Student: A tryptophan sits amid charged helical residues at this site on the bacterial flagellar protein FlgN. The target is: MPGYFLSFALANEVFQPSDRLVLLKRREELYRKLLELSQRQFVESETREWDWLLDLKQKCIDELMKLDELENQWNEIHRLDYSPQELETLQNLESLLGRLLESEEATENSMNLEKQFLSKEMSQLRQQVHYSQGSKNPTPGRTKKIY

The starting antibody Fv is: VH: EVQLVQSGAEVKKPGASVKVSCKASGYTFSFLDMYWVRQAPGQGLEWIGEIDPNSGTTNFNEKFKSRATLTVDTSTSTAYLELSSLRSEDTAVYYCAREGADYYWGQGTLVTVSS VL: DIQMTQSPSSLSASVGDRVTITCKASQNISKYLAWFQQKPGKAPKGLIRSANKLLSGVPSRFSGSGSGTDFTLTISSLQPEDFATYYCQQDGLYPNTFGQGTKVEIK

Here is the predicted structure of the unmutated complex.
């Protein structure tokens, strides 16, 4: 599984407003793959295949960490409300991460996926979802808009 | 034992299409990605793309994206590469390969494009 | 695209020699590099995945090392069946790319 997004932010290329959706869609693909790998690992008994599944999970995590860096860079340049497509994607991400956390808990004795990483991801997604709802987010946009 | 058995050699004219098959056995077909690589005579290896048989999701080398189609038939555990608008520089041996704890490759399919 | 540059492009060696082949990535690919062996008329055969993990059935004289951008395949004592072309492949960044190959020939 190649890491498409490690080449996304070409040297010297400036982020466009639409790039946030691309980052979110790639994150969704990685969460779906992690869930699949986690479910495969739950039923895998062969040590070599189990170890290879761990390597693939780590590859997904490495790319997710790079996506965090790219999203931070996007946020330094842009302050835009989430589009309807981005909101839908955020909802999908929250659902997938919930399923992934359940699957990883079921395999805890043989798992090495970092629960601290997943908990941080869930907290960040829930903050983004709550913020986009506006009614519970009294953040005044004095120096920066939050979105 | 894992096996990937490809369809036989093909001769095509420029502008035609070719569809190469890769039948998999010895493992759960839907659980592992299949990818395609080609090798022109006397040349190195070139990655074409990959398909996840479970979801049907594909990723392509941009060089081929407009002309290549990757599909699977899970009922027959067979992957397919279709390459359209063939040119003489598409003459190559085409391989399917399965990633995993070990790599398995098909025997290769020679596609010759000549006028 | 990540460019993978192998060195040398070819080499001549005798049975028993220690052979070292290098592969350099144009960007950081972490440990996501594989090594393949190919003989004329045959499909490639996997040797190593994830930079240093030997595949099933591969002789222990083969080893891999490296991470980031610089990777090495070592054959500790070359055997007659090891005369072949060797390719590195990165699968850490899309699209997957191969090195140009290193041909190992009988001296």
């Amino acid at each position: 599984m190649p890491g498409y997004f490690l080449s996304f932010a070409l040297a010297n290329e400036v982020f466009q407003p639409s790039d946030r959706l691309v980052l979110l869609k790639r994150r969704e693909e990685l969460y779906r793959k992690l869930l699949e790998l986690s479910q495969r690992q739950f039923v895998e008994s062969e040590t070599r295949e189990w170890d290879w599944l761990l390597d693939l999970k780590q590859k997904c995590i490495d790319e997710l960490m790079k996506l965090d860096e790219l999203e931070n860079q996007w946020n330094e340049i842009h302050r835009l409300d989430y589009s309807p497509q981005e909101l839908e994607t955020l909802q999908n991400l929250e659902s997938l991460l919930g399923r992934l956390l359940e699957s990883e808990e079921a395999t805890e004795n043989s798992m090495n996926l970092e629960k601290q990483f997943l908990s941080k991801e869930m907290s960040q997604l829930r903050q983004q979802v709550h913020y986009s709802q506006g009614s519970k987010n009294p953040t005044p946009g004095r120096t920066k808009k939050i979105y | 034992e894992v096996q990937l058995v490809q369809s036989g050699a093909e001769v095509k004219k420029p502008g035609a299409s070719v569809k190469v098959s890769c039948k998999a056995s010895g493992y759960t077909f839907s659980f592992l990605d299949m990818y395609w690589v080609r090798q022109a005579p006397g040349q190195g290896l070139e990655w074409i793309g990959e398909i996840d048989p479970n979801s049907g999701t594909t990723n392509f080398n941009e060089k081929f994206k407009s002309r290549a189609t990757l599909t699977v038939d899970t009922s027959t555990s067979t992957a397919y590469l279709e390459l359209s608008s063939l040119r003489s520089e598409d003459t190559a041996v085409y391989y399917c390969a399965r990633e995993g704890a070990d790599y398995y490759w098909g025997q290769g399919t020679l596609v010759t494009v000549s006028s | 695209d990540i460019q993978m540059t192998q060195s040398p492009s070819s080499l001549s060696a005798s049975v028993g020699d220690r052979v070292t082949i290098t592969c350099k990535a144009s960007q950081n690919i972490s440990k996501y590099l594989a090594w393949f062996q190919q003989k004329p008329g045959k499909a490639p055969k996997g040797l190593i995945r994830s930079a240093n993990k030997l595949l099933s059935g591969v002789p222990s004289r083969f080893s891999g090392s490296g991470s980031g951008t610089d990777f090495t395949l070592t054959i500790s004592s070359l055997q007659p069946e090891d005369f072949a072309t060797y390719y590195c492949q990165q699968d850490g960044l899309y699209p997957n790319t191969f090195g140009q190959g290193t041909k190992v020939e009988i001296k």

Tutor: H: and L: mark its heavy and light chains, unprefixed residues are the target's, and numbering is sequential along each chain. Every structure and outcome here is computed, not measured. Each trial modifies the parent, the best design so far.

Student: The first trial combines H:L32Y, L:K31R and L:L93D. H:Leu32 rests on that tryptophan, Trp52, L:Lys31 pairs with Asp55, and L:Leu93 touches Leu6. Predicted gain, loss or no change?

Tutor: Gain, and all three carry forward. H:Tyr32 keeps Trp52 and hydrogen-bonds to Arg40 and Glu49, L:Arg31 still pairs with Asp55, and L:Asp93 bonds to Ser7's backbone. The added hydrogen bonds may help, but no replacement is isolated.

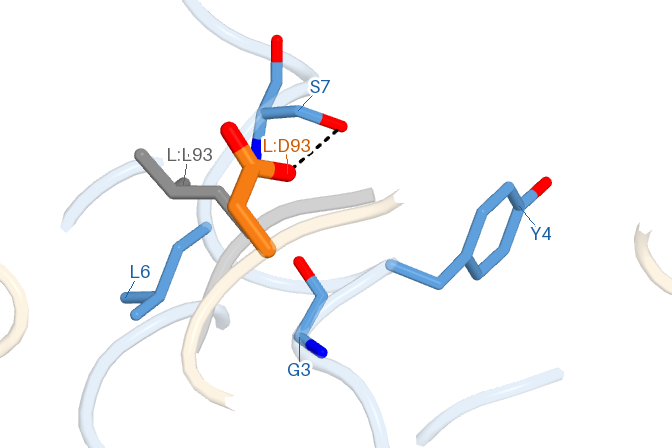
L:L93D near Leu6 and Ser7, with the old side chain gray, the new orange and target residues blue. Throughout, dashed lines are the polar contacts of just the one model drawn; the discussion ignores those that don't recur across predictions.

Student: H:Asp102 pairs with Arg48, L:Lys53 with Asp51 and Asp55, and L:Leu54 grazes Arg48. Would H:D102Y, L:K53N and L:L54E loosen the modelled grip?

Tutor: Yes. H:Tyr102 lies against Arg48, while L:Asn53 and L:Glu54 make no lasting contact. Losing those salt bridges probably outweighs the contacts gained elsewhere.

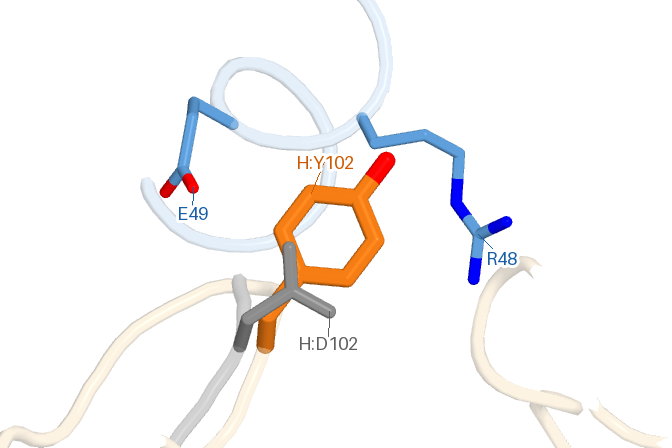
H:D102Y beside Arg48 and Glu49.

Student: H:Asp33 brushes Met1 and Lys33, while L:Tyr32 covers Lys59 and hydrogen-bonds to Asp62. Is the variant with H:D33Y and L:Y32E predicted to bind less well than the parent?

Tutor: Yes, weaker binding is predicted. H:Tyr33 only grazes Lys33. L:Glu32 pairs with Lys59 but loses Asp62, and salt bridges elsewhere disappear. A complementary charge may be a poor substitute for the ring.

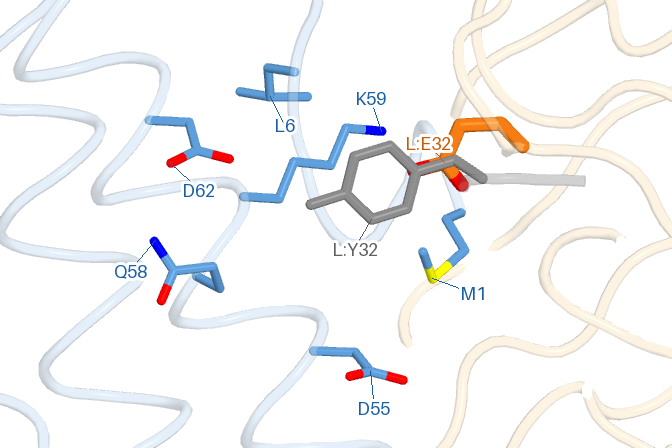
L:Y32E near Lys59 and Asp62.

Student: How does predicted affinity compare after H:D102T, L:Y32Q and L:Y94I? These replace the partners of Arg48, of Lys59 and Asp62, and of Pro2 through Tyr4.

Tutor: It falls short of the parent's. H:Thr102 loses Arg48, L:Gln32 only hydrogen-bonds to Lys59, and L:Ile94 just reaches Pro2. Either the lost salt bridge or the lost aromatic surface could be responsible.

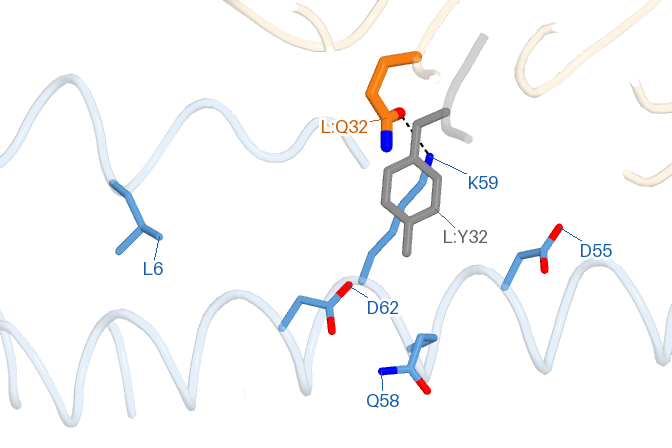
L:Y32Q near Lys59 and Asp62.

Student: H:Glu99 touches Trp52 and bonds to Met1's backbone. Is H:E99D a computed gain or loss?

Tutor: Neither, so the parent stays. The shorter acid keeps Trp52 and releases Met1, suggesting that bond contributes little.

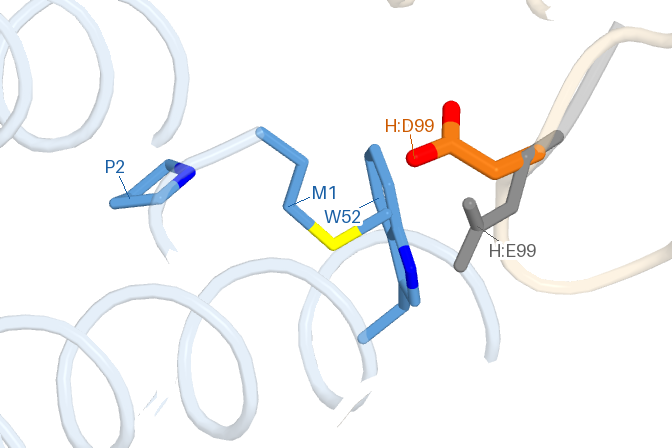
H:E99D near Met1 and Trp52.

Student: L:Ser56 skims Arg48, and L:Asp91 touches Met1 and pairs with Lys59. Would L:S56Y with L:D91I lose predicted grip?

Tutor: No, it stays about the same. L:Tyr56 leans on Arg48, and L:Ile91 keeps only a backbone bond to Lys59. The salt bridge may be dispensable, or the new packing may compensate.

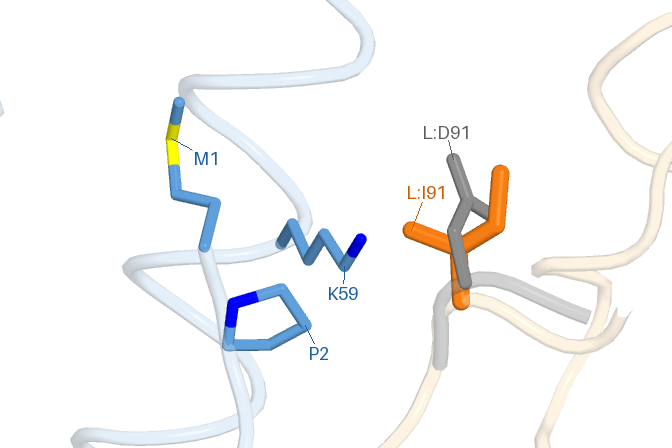
L:D91I near Met1 and Lys59.

Student: H:Tyr32 contacts Arg40, Glu49 and Trp52. Is the H:Y32R variant expected to bind less well?

Tutor: No, comparable binding is expected. Arginine still lies against Trp52 and pairs with Glu44 and Glu49. Apparently another long side chain with a polar tip can serve, though tyrosine stays.

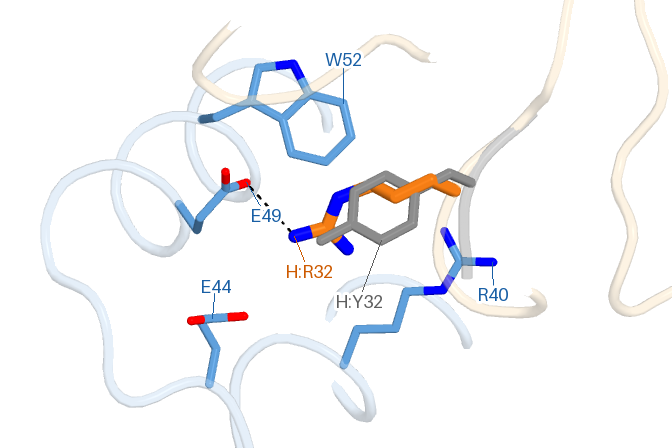
H:Y32R among Arg40, Glu44, Glu49 and Trp52.

Student: How does modelled affinity compare if H:Y32G removes that side chain, while L:D91I again replaces Lys59's acidic partner?

Tutor: It falls short. H:Gly32 retains only a faint Arg40 contact, and L:Ile91 keeps the backbone bond. Since that isoleucine is tolerated in another combination, uncovering Glu49 and Trp52 is the likelier cost.

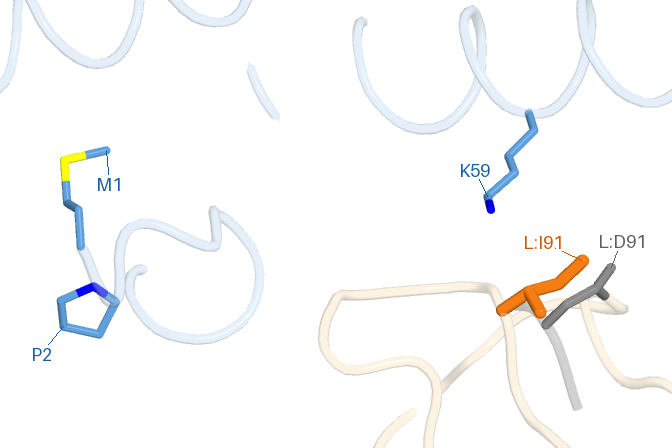
L:D91I beside Met1, Pro2 and Lys59.

Student: Next come H:F31L, H:G100I and L:D93T. H:Phe31 rests on Arg40 and bonds to it through the backbone, H:Gly100 grazes Trp52, and L:Asp93 bonds to Ser7. Predicted gain or loss?

Tutor: A large loss, with no reliable pose from which to read contacts. A branched side chain replacing glycine beside Trp52 might crowd the interface, but that is conjecture.

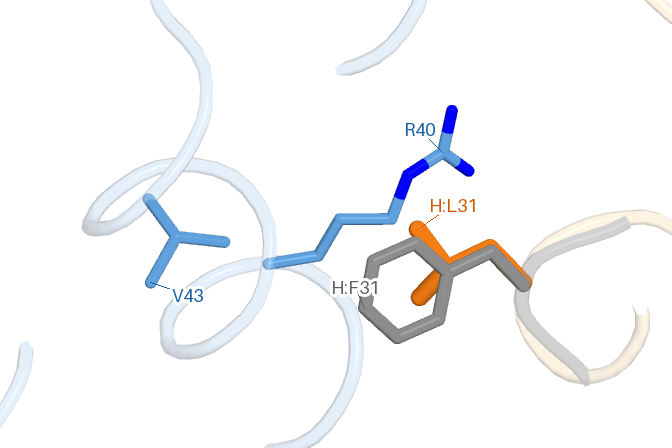
H:F31L near Arg40 and Val43, with the variant laid onto the parent's pose.

Student: Would L:D91T alone, replacing the acid that contacts Met1 and Lys59, loosen the computed grip?

Tutor: No, it is essentially unchanged. Threonine keeps the backbone bond to Lys59 without the salt bridge, so this charge seems optional.

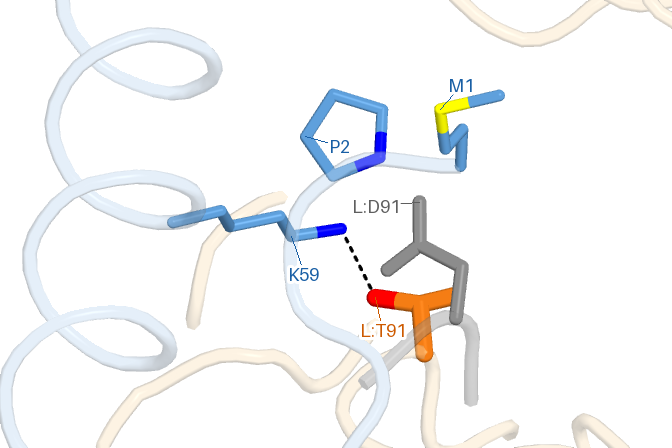
L:D91T near Met1 and Lys59.

Student: Is weaker binding predicted for L:Y32W, where tyrosine meets Lys59 and Asp62?

Tutor: No, better binding is predicted, and this becomes the parent. L:Trp32 still hydrogen-bonds to Asp62 and spreads across Asp55, Gln58 and Lys59. Its larger ring probably covers more helix while still supplying a hydrogen-bond donor.

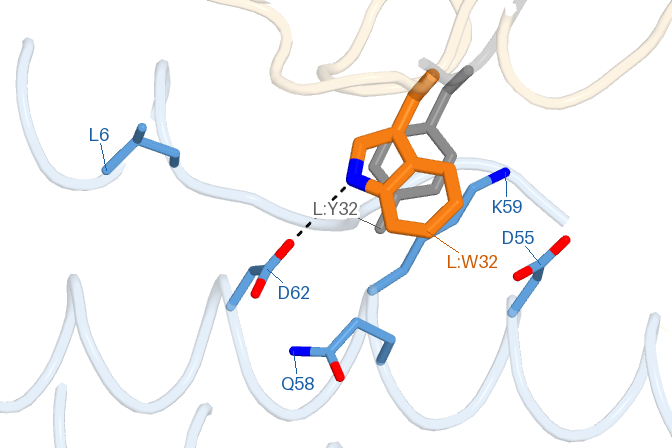
L:Y32W beside Asp55, Gln58, Lys59 and Asp62.

Student: H:Gly100's backbone now bonds to Trp52, and L:Ser50 bonds to Asp55. How does predicted affinity compare with H:G100R and L:S50T?

Tutor: It falls far short. L:Thr50 keeps Asp55 and H:Arg100 pairs with Glu49, but the backbone bonds from H:Gly100 to Trp52 and H:Ala101 to Arg48 vanish. Both trials replacing this glycine fare very poorly, hinting that bulk disturbs the loop, though neither isolates it.

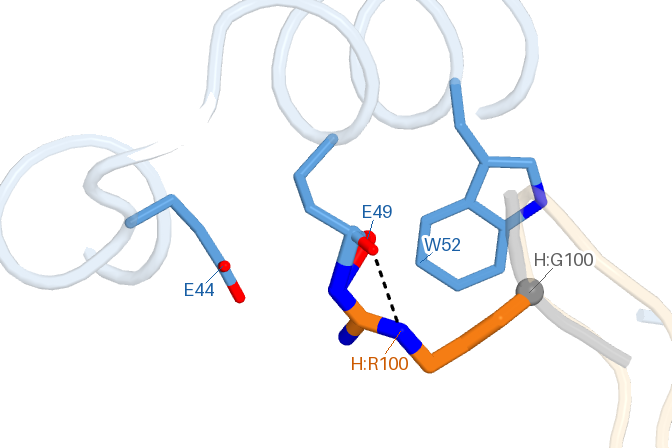
H:G100R near Glu49 and Trp52.

Student: H:Phe31 contacts Arg40, H:Tyr32 contacts Glu49 and Trp52, and framework residue L:Arg49 touches Trp52 while pairing with Asp51 and Asp55. Computed gain or loss from H:F31S, H:Y32M and L:R49S?

Tutor: Loss. H:Ser31 keeps the backbone bond and H:Met32 keeps Trp52, but Glu49 is released and L:Ser49 falls out of contact. Leaving those acids without these partners is a plausible cause.

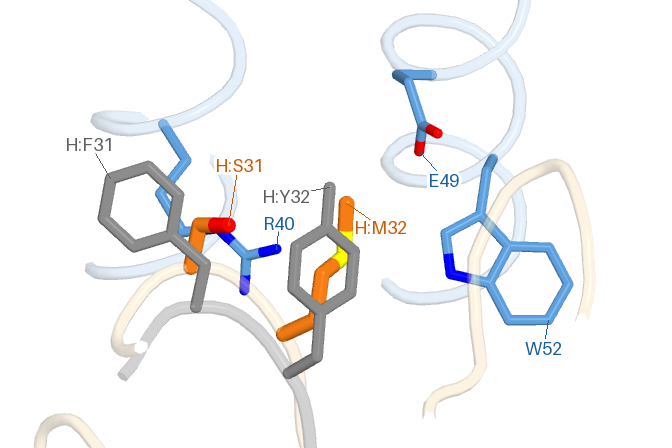
H:Y32M and H:F31S near Arg40, Glu49 and Trp52.

Student: H:Glu99 now contacts Met1, Trp52 and Lys59, while H:Ala101 touches Arg48 and Glu49. Would H:E99D with H:A101P loosen the modelled grip?

Tutor: No, it tightens, and both carry forward. H:Asp99 only brushes Trp52 and Leu56. H:Pro101 keeps a backbone bond to Arg48 and nestles against Glu49 and Trp52. The pose shifts, bringing L:Gly92 and L:Asp93 to Lys66. H:E99D alone is neutral in an earlier parent, so proline may be responsible, perhaps by stiffening the loop.

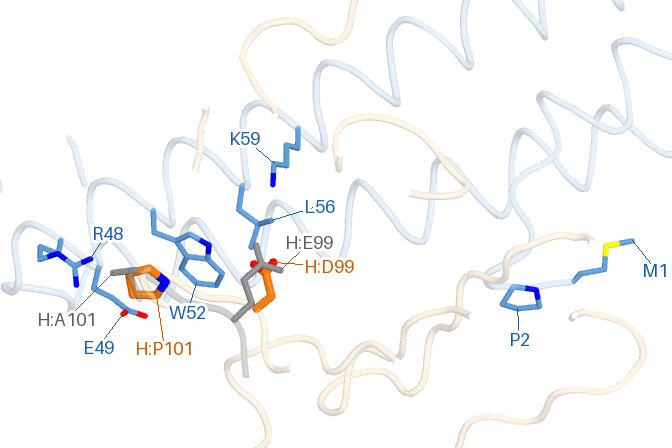
H:A101P and H:E99D near Arg48, Glu49 and Trp52.

Student: Is weaker binding expected from H:F31V, L:R49H and L:S50T? The old residues meet, respectively, Arg40, the patch of Asp51, Trp52 and Asp55, and Asp55 alone.

Tutor: Yes, weaker binding is expected. H:Val31 and L:Thr50 keep their partners, but L:His49 retains only Trp52, and the pose moves. Mostly uncharged histidine probably cannot replace arginine's salt bridges.

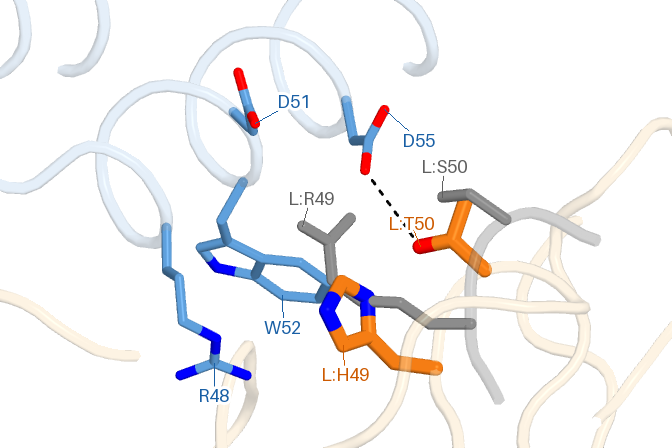
L:R49H and L:S50T near Asp51, Trp52 and Asp55.

Student: How does predicted affinity compare with H:F31D alone, at the position holding Arg40?

Tutor: It closely matches the parent's. Aspartate keeps the packing and backbone bond, so the ring seems unnecessary. The parent stays.

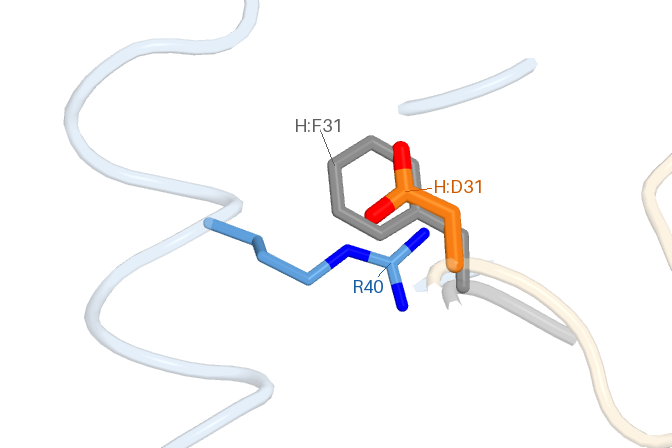
H:F31D beside Arg40.

Student: Which design is best overall?

Tutor: The one carrying H:L32Y, H:E99D, H:A101P, L:K31R, L:Y32W and L:L93D. It is predicted to bind far better than the start, with a confidently modelled interface: VH: EVQLVQSGAEVKKPGASVKVSCKASGYTFSFYDMYWVRQAPGQGLEWIGEIDPNSGTTNFNEKFKSRATLTVDTSTSTAYLELSSLRSEDTAVYYCARDGPDYYWGQGTLVTVSS VL: DIQMTQSPSSLSASVGDRVTITCKASQNISRWLAWFQQKPGKAPKGLIRSANKLLSGVPSRFSGSGSGTDFTLTISSLQPEDFATYYCQQDGDYPNTFGQGTKVEIK

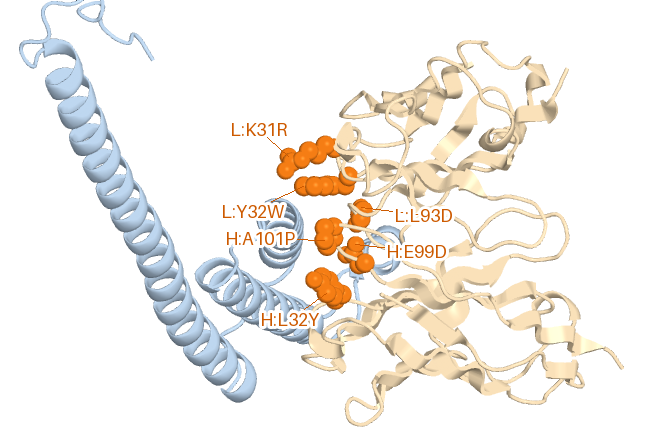
The final complex, with the target pale blue, the binder pale orange and changed side chains as orange spheres.

Student: What does this target want from a binder?

Tutor: The predictions favor surrounding Trp52 with a long, polar-tipped side chain at H:32, glycine at H:100, proline at H:101 and arginine at L:49. They favor tryptophan at L:32, spanning Asp55 to Asp62. They also favor complementary charges: L:Arg31, L:Arg49 and L:Lys53 at the Asp51 and Asp55 patch, H:Asp102 at Arg48, H:Asp33 and H:Asp52 at Lys33, and L:Asp93 at Lys66.

H:31 and L:91 appear tolerant, contributing backbone bonds. Judging from combined replacements, the predictions argue against bulk at H:100, glycine at H:32, smaller polar residues at L:32, and removing the charges that face Arg48, Asp51 and Asp55.